A tryptophan, the only one in the target, lies on a strand beside methionine and phenylalanine side chains, with a pair of arginines elsewhere in the same site. The target is a galactose oxidase early set domain-containing protein from an unclassified Streptomyces, possibly just one domain of it, and the binder is an antibody Fv. All structures and binding effects here are predictions, not measurements, and may be mistaken.

Target sequence: MSGVPRAAQRYASTFQVATTTPGRVSKAVLVAPITSTHSVDTSQRRLELPIASRSGNNLVLRTPQSAKDAPPGFYMVFLLDDKGVPSTAQWVQLSPGA

Starting design: VH: QVQLQQSRAELARPGASVKMSCKASGYTFTDGLIQWVKQRPGQALEWIGYIDPKDGDTKNNQKFKDKATLTADKSSSTAYMQLSSLTSDDSAVYYCARMYLSDVYWGQGTTLTVSS VL: DIVLTQSPAILSVTPGDSVSLSCRASQSVFVELHWYQQRSHESPRLLITYAINLASGIPSRFSGNGSGTDFTLNINSVETEDFGMYFCQQLDDSPFTFGGGTKLEIK

A model of the two together, with the target as the first chain:
């Protein structure tokens, strides 16, 4: 997986990632890394992102609807195959925007 | 750049207490958690707990609940671990390590020897 | 507590060999598993984060794979500086336990 945008991503939106085998990706998951006790103690350290589309070497992933689902900050995005085997993670930043 | 400088080796008698320090530099001290880890000679690592320097919140391994007390001082960017009621089983190297995002950076360790 | 079982306990190899070290969790930790190297008389050194991500400054001969309960650290073409202890740590649920370690030693 590559090509995750460096700019902060907004809620209720989409972003594109590159993968050589987009048809083999069954899930995309955000994982909250350790930044504070909040990041360790939350029961929602993991959040599945819907895959909006697959084409060529690209996936379009949907961001969470609001900060209530995932607080602003840095996350790792993992792409899982149908056996649950994860890709190398890429960083993404969620921001409420302007 | 990230550095965790731990205090010097300690020699203590059974029943005493010691307080070790872990001075942070090269990063914002309140970004991330400081974990503490015990290692007896030739043995595996044991997780003691962590402290969040932002608010002093801690989580301790129940095994160390009455043994180890974790504190932090934001003004000096220093985390502390106090070990109480020392026995020979407390003789070990103790590490502090910063956990932040995908990084874990380790201090050099403090050796504690408890002998009569 | 989540128990991490590392195997083998001791792995004796000649430089240039390729090896795999196992870490098994007593319950799923998803990808919340780190690998560390500890050379004799040194602090642990982060090798692999979140099961598969190579840490900064770590040679590409190291790699990790797995998720859930079964994890592997691979070292392709072992070099003399690679001898020492290897530990896994899970960060899924407190206490953030370590495995018992694998000693990589020269044959």
């Amino acid at each position: 997986m590559s090509g995750v945008p460096r700019a902060a991503q907004r809620y209720a939106s989409t972003f594109q990632v590159a993968t050589t085998t987009p048809g083999r990706v069954s899930k995309a998951v955000l994982v909250a890394p350790i930044t504070s006790t909040h990041s360790v103690d939350t029961s929602q350290r993991r959040l599945e992102l819907p895959i909006a589309s697959r084409s060529g070497n690209n996936l379009v992933l949907r961001t969470p609807q609001s900060a209530k689902d995932a607080p602003p900050g840095f996350y790792m995005v993992f792409l899982l195959d149908d056996k649950g085997v994860p890709s190398t993670a890429q960083w993404v930043q969620l921001s409420p925007g302007a | 750049q990230v550095q965790l400088q731990q205090s010097r080796a300690e020699l203590a008698r059974p029943g005493a207490s010691v307080k070790m320090s872990c001075k942070a530099s090269g990063y914002t001290f309140t970004d991330g958690l400081i974990q503490w880890v015990k290692q007896r000679p030739g043995q595996a690592l044991e997780w003691i707990g962590y402290i969040d320097p932002k608010d002093g919140d801690t989580k301790n391994n129940q095994k160390f609940k009455d043994k180890a007390t974790l504190t932090a001082d934001k003004s000096s960017s220093t985390a502390y671990m106090q070990l109480s009621s020392l026995t020979s089983d407390d003789s070990a190297v103790y590490y502090c390590a910063r956990m932040y995002l995908s990084d874990v950076y380790w201090g050099q360790g403090t050796t504690l020897t408890v002998s009569s | 507590d989540i128990v991490l079982t590392q195997s083998p306990a001791i792995l004796s190899v000649t430089p240039g060999d390729s090896v795999s070290l196992s870490c098994r969790a007593s319950q799923s930790v998803f990808v919340e598993l780190h690998w560390y190297q500890q050379r004799s008389h040194e602090s642990p050194r982060l090798l692999i984060t979140y099961a598969i991500n190579l840490a900064s400054g770590i040679p590409s001969r190291f790699s990790g794979n797995g998720s859930g309960t079964d994890f592997t650290l691979n070292i392709n073409s072992v070099e003399t500086e690679d001898f020492g202890m290897y530990f896994c740590q899970q960060l899924d649920d407190s206490p953030f336990t370590f495995g018992g370690g694998t000693k990589l030693e020269i044959k």

Numbering runs sequentially along each chain. Binder residues are marked heavy or light, and the starting design is the first running best.

## Round 1

Problem: What follows from Y to T at heavy position 100 (CDR-H3), together with V to L at light position 31 (CDR-L1)?

Solution: The design ranks far worse. Heavy Y100 only grazes target T35, while light V31 rests against target F78 and P86. The mutant has no reliable pose, and neither mutation can be singled out.

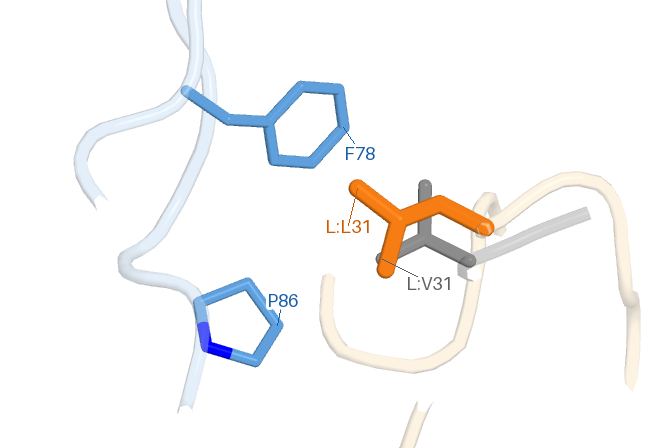
V to L at light position 31 beside target F78 and P86, with the old side chain gray, the new one orange and target residues blue. Each close-up shows one of several predicted models, with close polar atoms joined by dashes; a bond that most other predictions lack is treated as absent in the text.

## Round 2

Problem: How does I to K at light position 52, in CDR-L2, fare?

Solution: It ranks far worse. Light I52 lies against target F78, P86, S87 and T88, and with lysine the model finds no convincing placement. This largely uncharged patch probably suits a branched hydrocarbon better than a long, charged side chain.

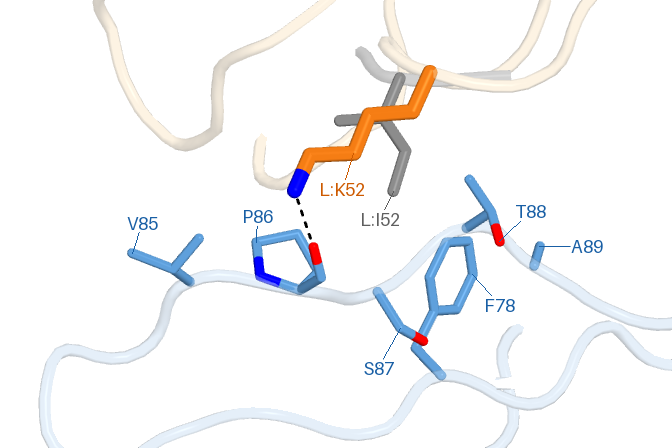
I to K at light position 52, with target F78 and V85 through A89.

## Round 3

Problem: What does G to S at heavy position 32, in CDR-H1, do?

Solution: The mutant ranks worse. Heavy G32 just brushes target T35, and serine leaves the pose uncertain. So faint a contact explains little, but the loop may need glycine's small size or backbone freedom.

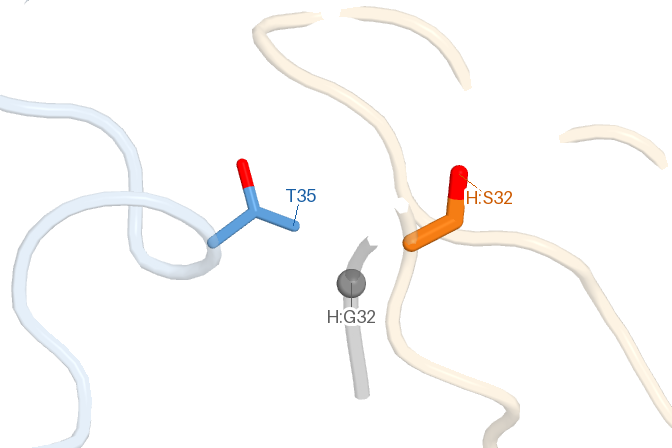
G to S at heavy position 32, near target T35.

## Round 4

Problem: What comes of L to F at heavy position 33 (CDR-H1), with S to A at heavy position 102 (CDR-H3)?

Solution: The pair ranks better and becomes the running best. Heavy L33 touches target I34, whereas the phenylalanine meets target T35 and H38. Heavy A102 keeps serine's contact with target W91, and a methyl group may suit that ring better than a hydroxyl. This round cannot divide the credit.

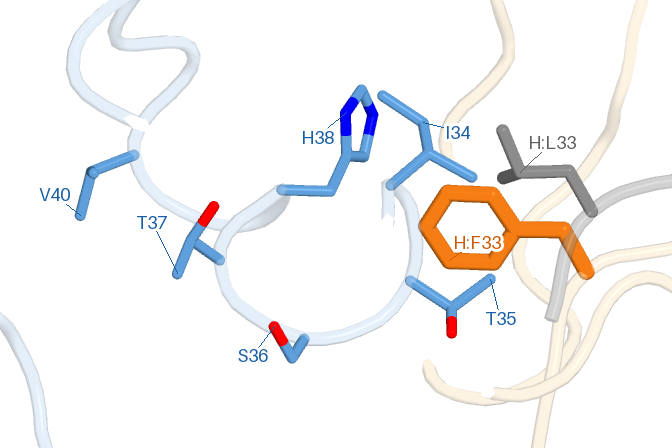
L to F at heavy position 33, with target I34 through H38 and V40.

## Round 5

Problem: Where do F to I at light position 30 (CDR-L1) and D to P at light position 92 (CDR-L3) lead?

Solution: Together they rank far worse. Light F30 nestles among target V29, V31, R46 and L80. Light D92 forms a salt bridge with target R46 and a backbone hydrogen bond with target R45. The mutant, lacking both ring and charge, yields no trustworthy pose.

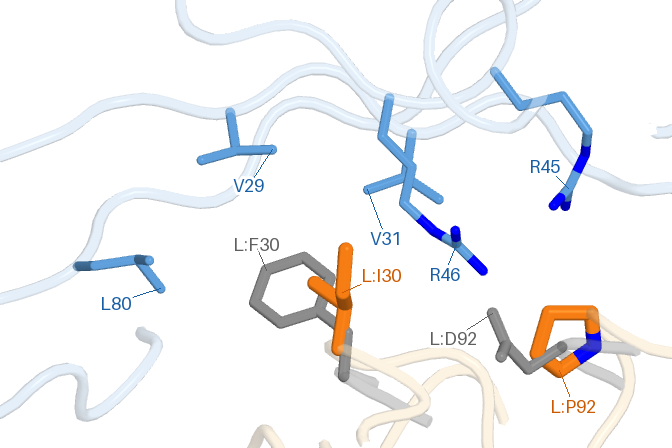
F to I at light position 30 and D to P at light position 92, with target V29, V31, R45, R46 and L80.

## Round 6

Problem: What about F to I at light position 30 alone?

Solution: This also ranks far worse. Isoleucine retains only target R46, losing target V29, V31 and L80, and the backbone hydrogen bond between light V29 and target R46 disappears. Being hydrophobic is apparently not enough without the ring's reach.

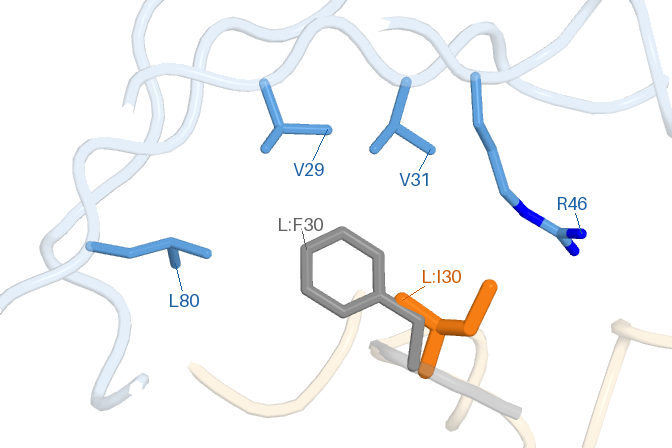
F to I at light position 30, with target V29, V31, R46 and L80.

## Round 7

Problem: How does D to E at light position 92 compare?

Solution: It ranks about the same and is not kept. The longer acid forms salt bridges with target R45 as well as R46. Light Y50 gains a hydrogen bond to the backbone of target I34, but heavy L101 and light V29 lose backbone hydrogen bonds to target T35 and R46, respectively. Gains and losses may cancel.

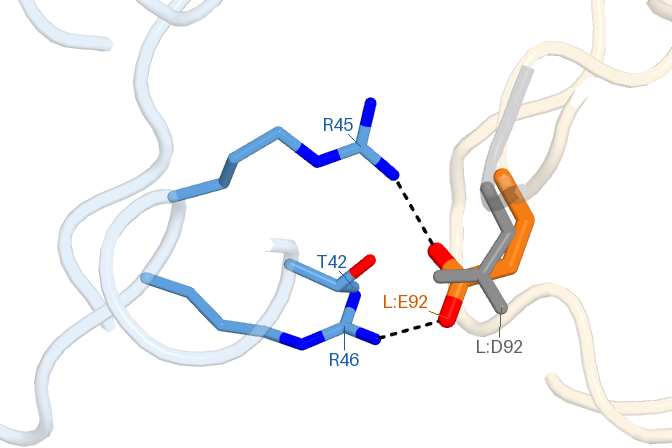
D to E at light position 92, with target T42, R45 and R46.

## Round 8

Problem: What results from L to F at heavy position 101 (CDR-H3), plus E to W at light position 32 (CDR-L1)?

Solution: The result ranks far worse. Heavy F101 preserves leucine's contacts with target T35, F74 and W91. Light W32 leans on target V31, R45 and R46 but gives up glutamate's salt bridge to R45. The pose moves, and light N53 loses its hydrogen bond to the backbone of target A89. The missing charge is a plausible cause, though either bulkier residue could contribute.

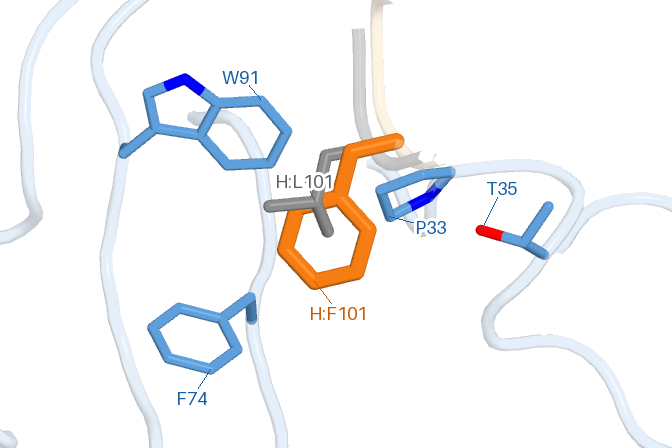
L to F at heavy position 101, with target P33, T35, F74 and W91.

## Round 9

Problem: What happens with G to L at heavy position 32?

Solution: The design ranks far worse. Glycine's faint touch on target T35 gives way to no lasting contact. With serine costly and leucine more so, the likely limit is room or loop shape.

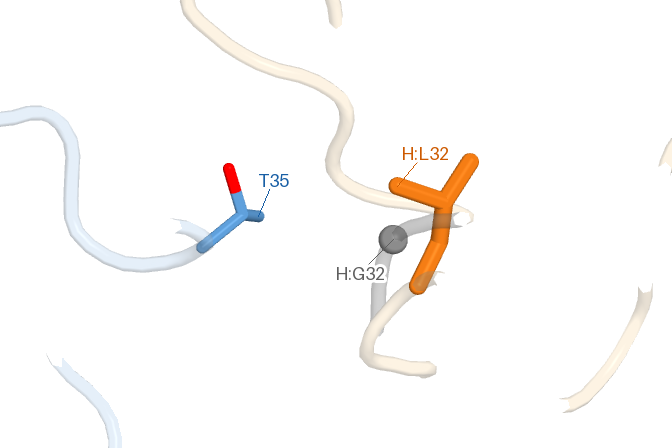
G to L at heavy position 32, near target T35.

## Round 10

Problem: How do Y to K at heavy position 50 (CDR-H2) and I to Y at light position 52 fare?

Solution: They rank far worse. Heavy position 50 has no consistent target contact before or after. Light Y52 touches target P86 and hydrogen-bonds to its backbone, but loses isoleucine's contacts with target F78, S87 and T88. That lost fit may be responsible, although the lysine could matter indirectly.

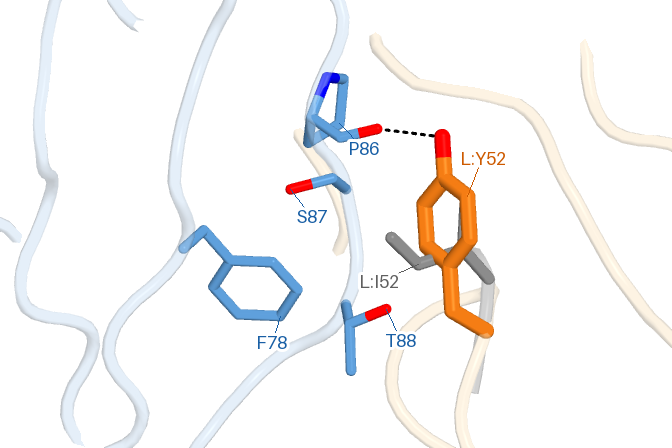
I to Y at light position 52, with target F78, P86, S87 and T88.

## Round 11

Problem: What is the effect of N to M at light position 53, in CDR-L2?

Solution: It ranks better and is carried forward. Asparagine's hydrogen bond to the backbone of target A89 is exchanged for packing against target M76, A89 and W91, and light Y50 gains a hydrogen bond to the backbone of target I34. A flexible, nonpolar side chain seems to suit this greasy surface, even though CDR-L1 loses some contacts.

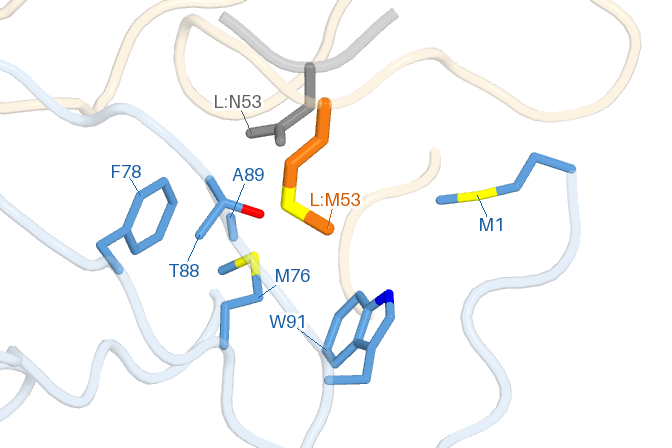
N to M at light position 53, with target M1, M76, F78, T88, A89 and W91.

## Round 12

Problem: With light M53 in place, what does D to E at light position 92 do?

Solution: This time it ranks better, giving a new running best. Either acid pairs with target R46, but now light L91 gains a backbone hydrogen bond to target R45, and light F30 regains target V31. The extra length may let neighbouring residues settle, a benefit that appears to depend on the rest of the binder.

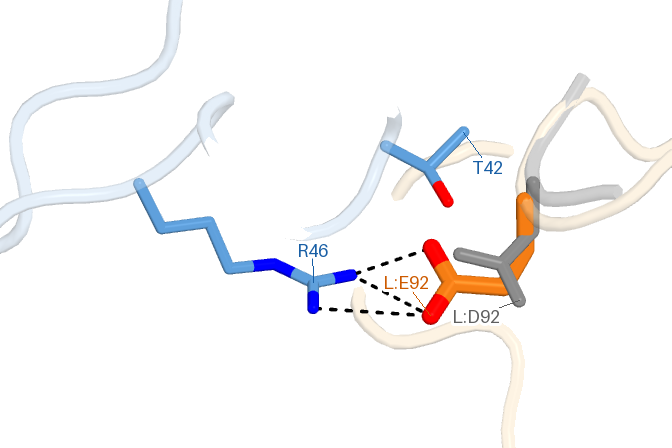
D to E at light position 92, with target T42 and R46.

## Round 13

Problem: How does F to W at light position 30 compare?

Solution: Tryptophan ranks worse. It still touches target V29, V31 and R46 but misses L80. The larger ring probably cannot sit as phenylalanine does.

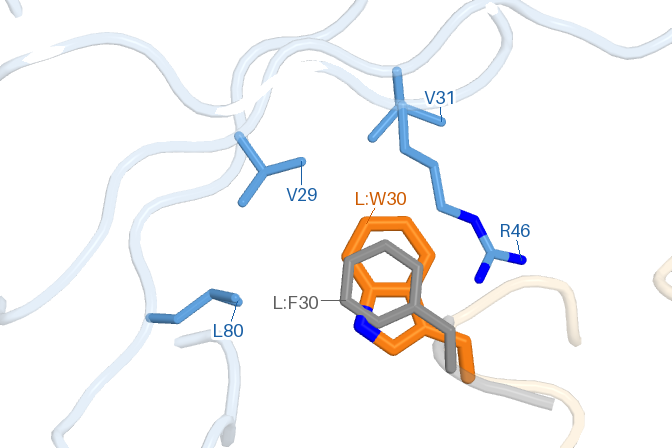
F to W at light position 30, with target V29, V31, R46 and L80.

## Round 14

Problem: What does the reversal, F to L at heavy position 33, bring?

Solution: The ranking is essentially level, so phenylalanine stays. Both residues touch target T35. Leucine also reaches target H38, to which heavy D52 gains a hydrogen bond. The ring seems dispensable here, hinting that heavy A102 helped in round 4, although the background has since changed.

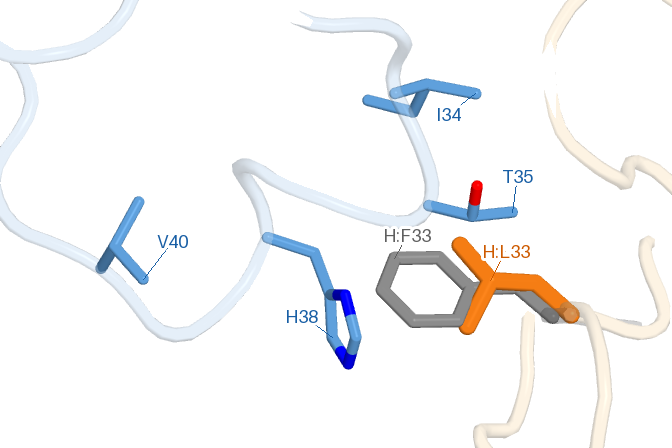
F to L at heavy position 33, with target I34, T35, H38 and V40.

## Round 15

Problem: What follows from V to I at light position 29 and F to H at light position 30, both in CDR-L1?

Solution: The combination ranks worse. Light V29 scarcely reaches target R46, and isoleucine makes no stable contact. Light H30 touches and hydrogen-bonds to target R46 but abandons target V29, V31 and L80. A polar ring probably suits this pocket less well, though the mutations are not tested separately.

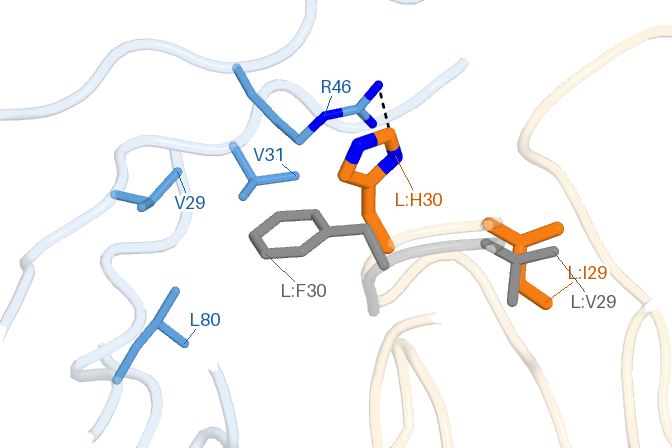
F to H at light position 30 and V to I at light position 29, with target V29, V31, R46 and L80.

## What the target wants

The overall best comes from round 12 and carries heavy F33 and A102 with light M53 and E92. It ranks far better than the start, with a confidently predicted interface.

Final design: VH: QVQLQQSRAELARPGASVKMSCKASGYTFTDGFIQWVKQRPGQALEWIGYIDPKDGDTKNNQKFKDKATLTADKSSSTAYMQLSSLTSDDSAVYYCARMYLADVYWGQGTTLTVSS VL: DIVLTQSPAILSVTPGDSVSLSCRASQSVFVELHWYQQRSHESPRLLITYAIMLASGIPSRFSGNGSGTDFTLNINSVETEDFGMYFCQQLEDSPFTFGGGTKLEIK

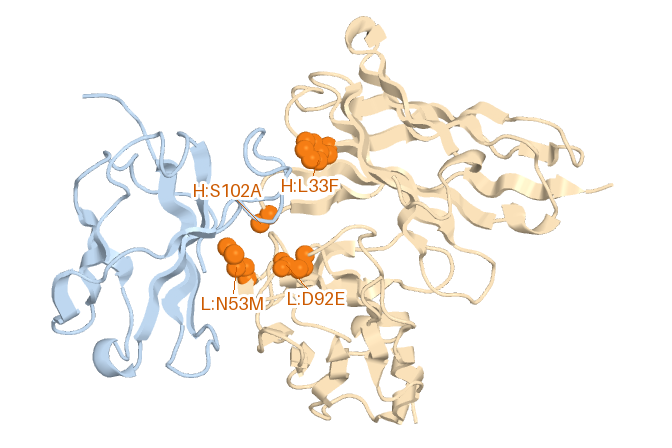
The whole final complex, with the target pale blue, the binder pale orange and side chains that differ from the start as orange spheres.

The predictions favor well-fitted nonpolar side chains across the target's strands. Phenylalanine at light 30 meets target V29, V31 and L80, isoleucine at light 52 covers target F78 and P86, and methionine at light 53 reaches target M76 and W91. Light V31 and Y50 add packing on target F78, as heavy L101 and A102 do on target W91.

They also favor acids opposite the arginines, with light E32 facing target R45 and light E92 facing target R46. Near target T35, heavy 33 accepts phenylalanine or leucine, while heavy 32 does best as glycine.

They argue against enlarging heavy G32, placing lysine at light 52, or swapping light F30 for a smaller or larger hydrophobe. Tyrosine at light 52, histidine at light 30 and removal of either acid also look unpromising, though each is seen only alongside another mutation.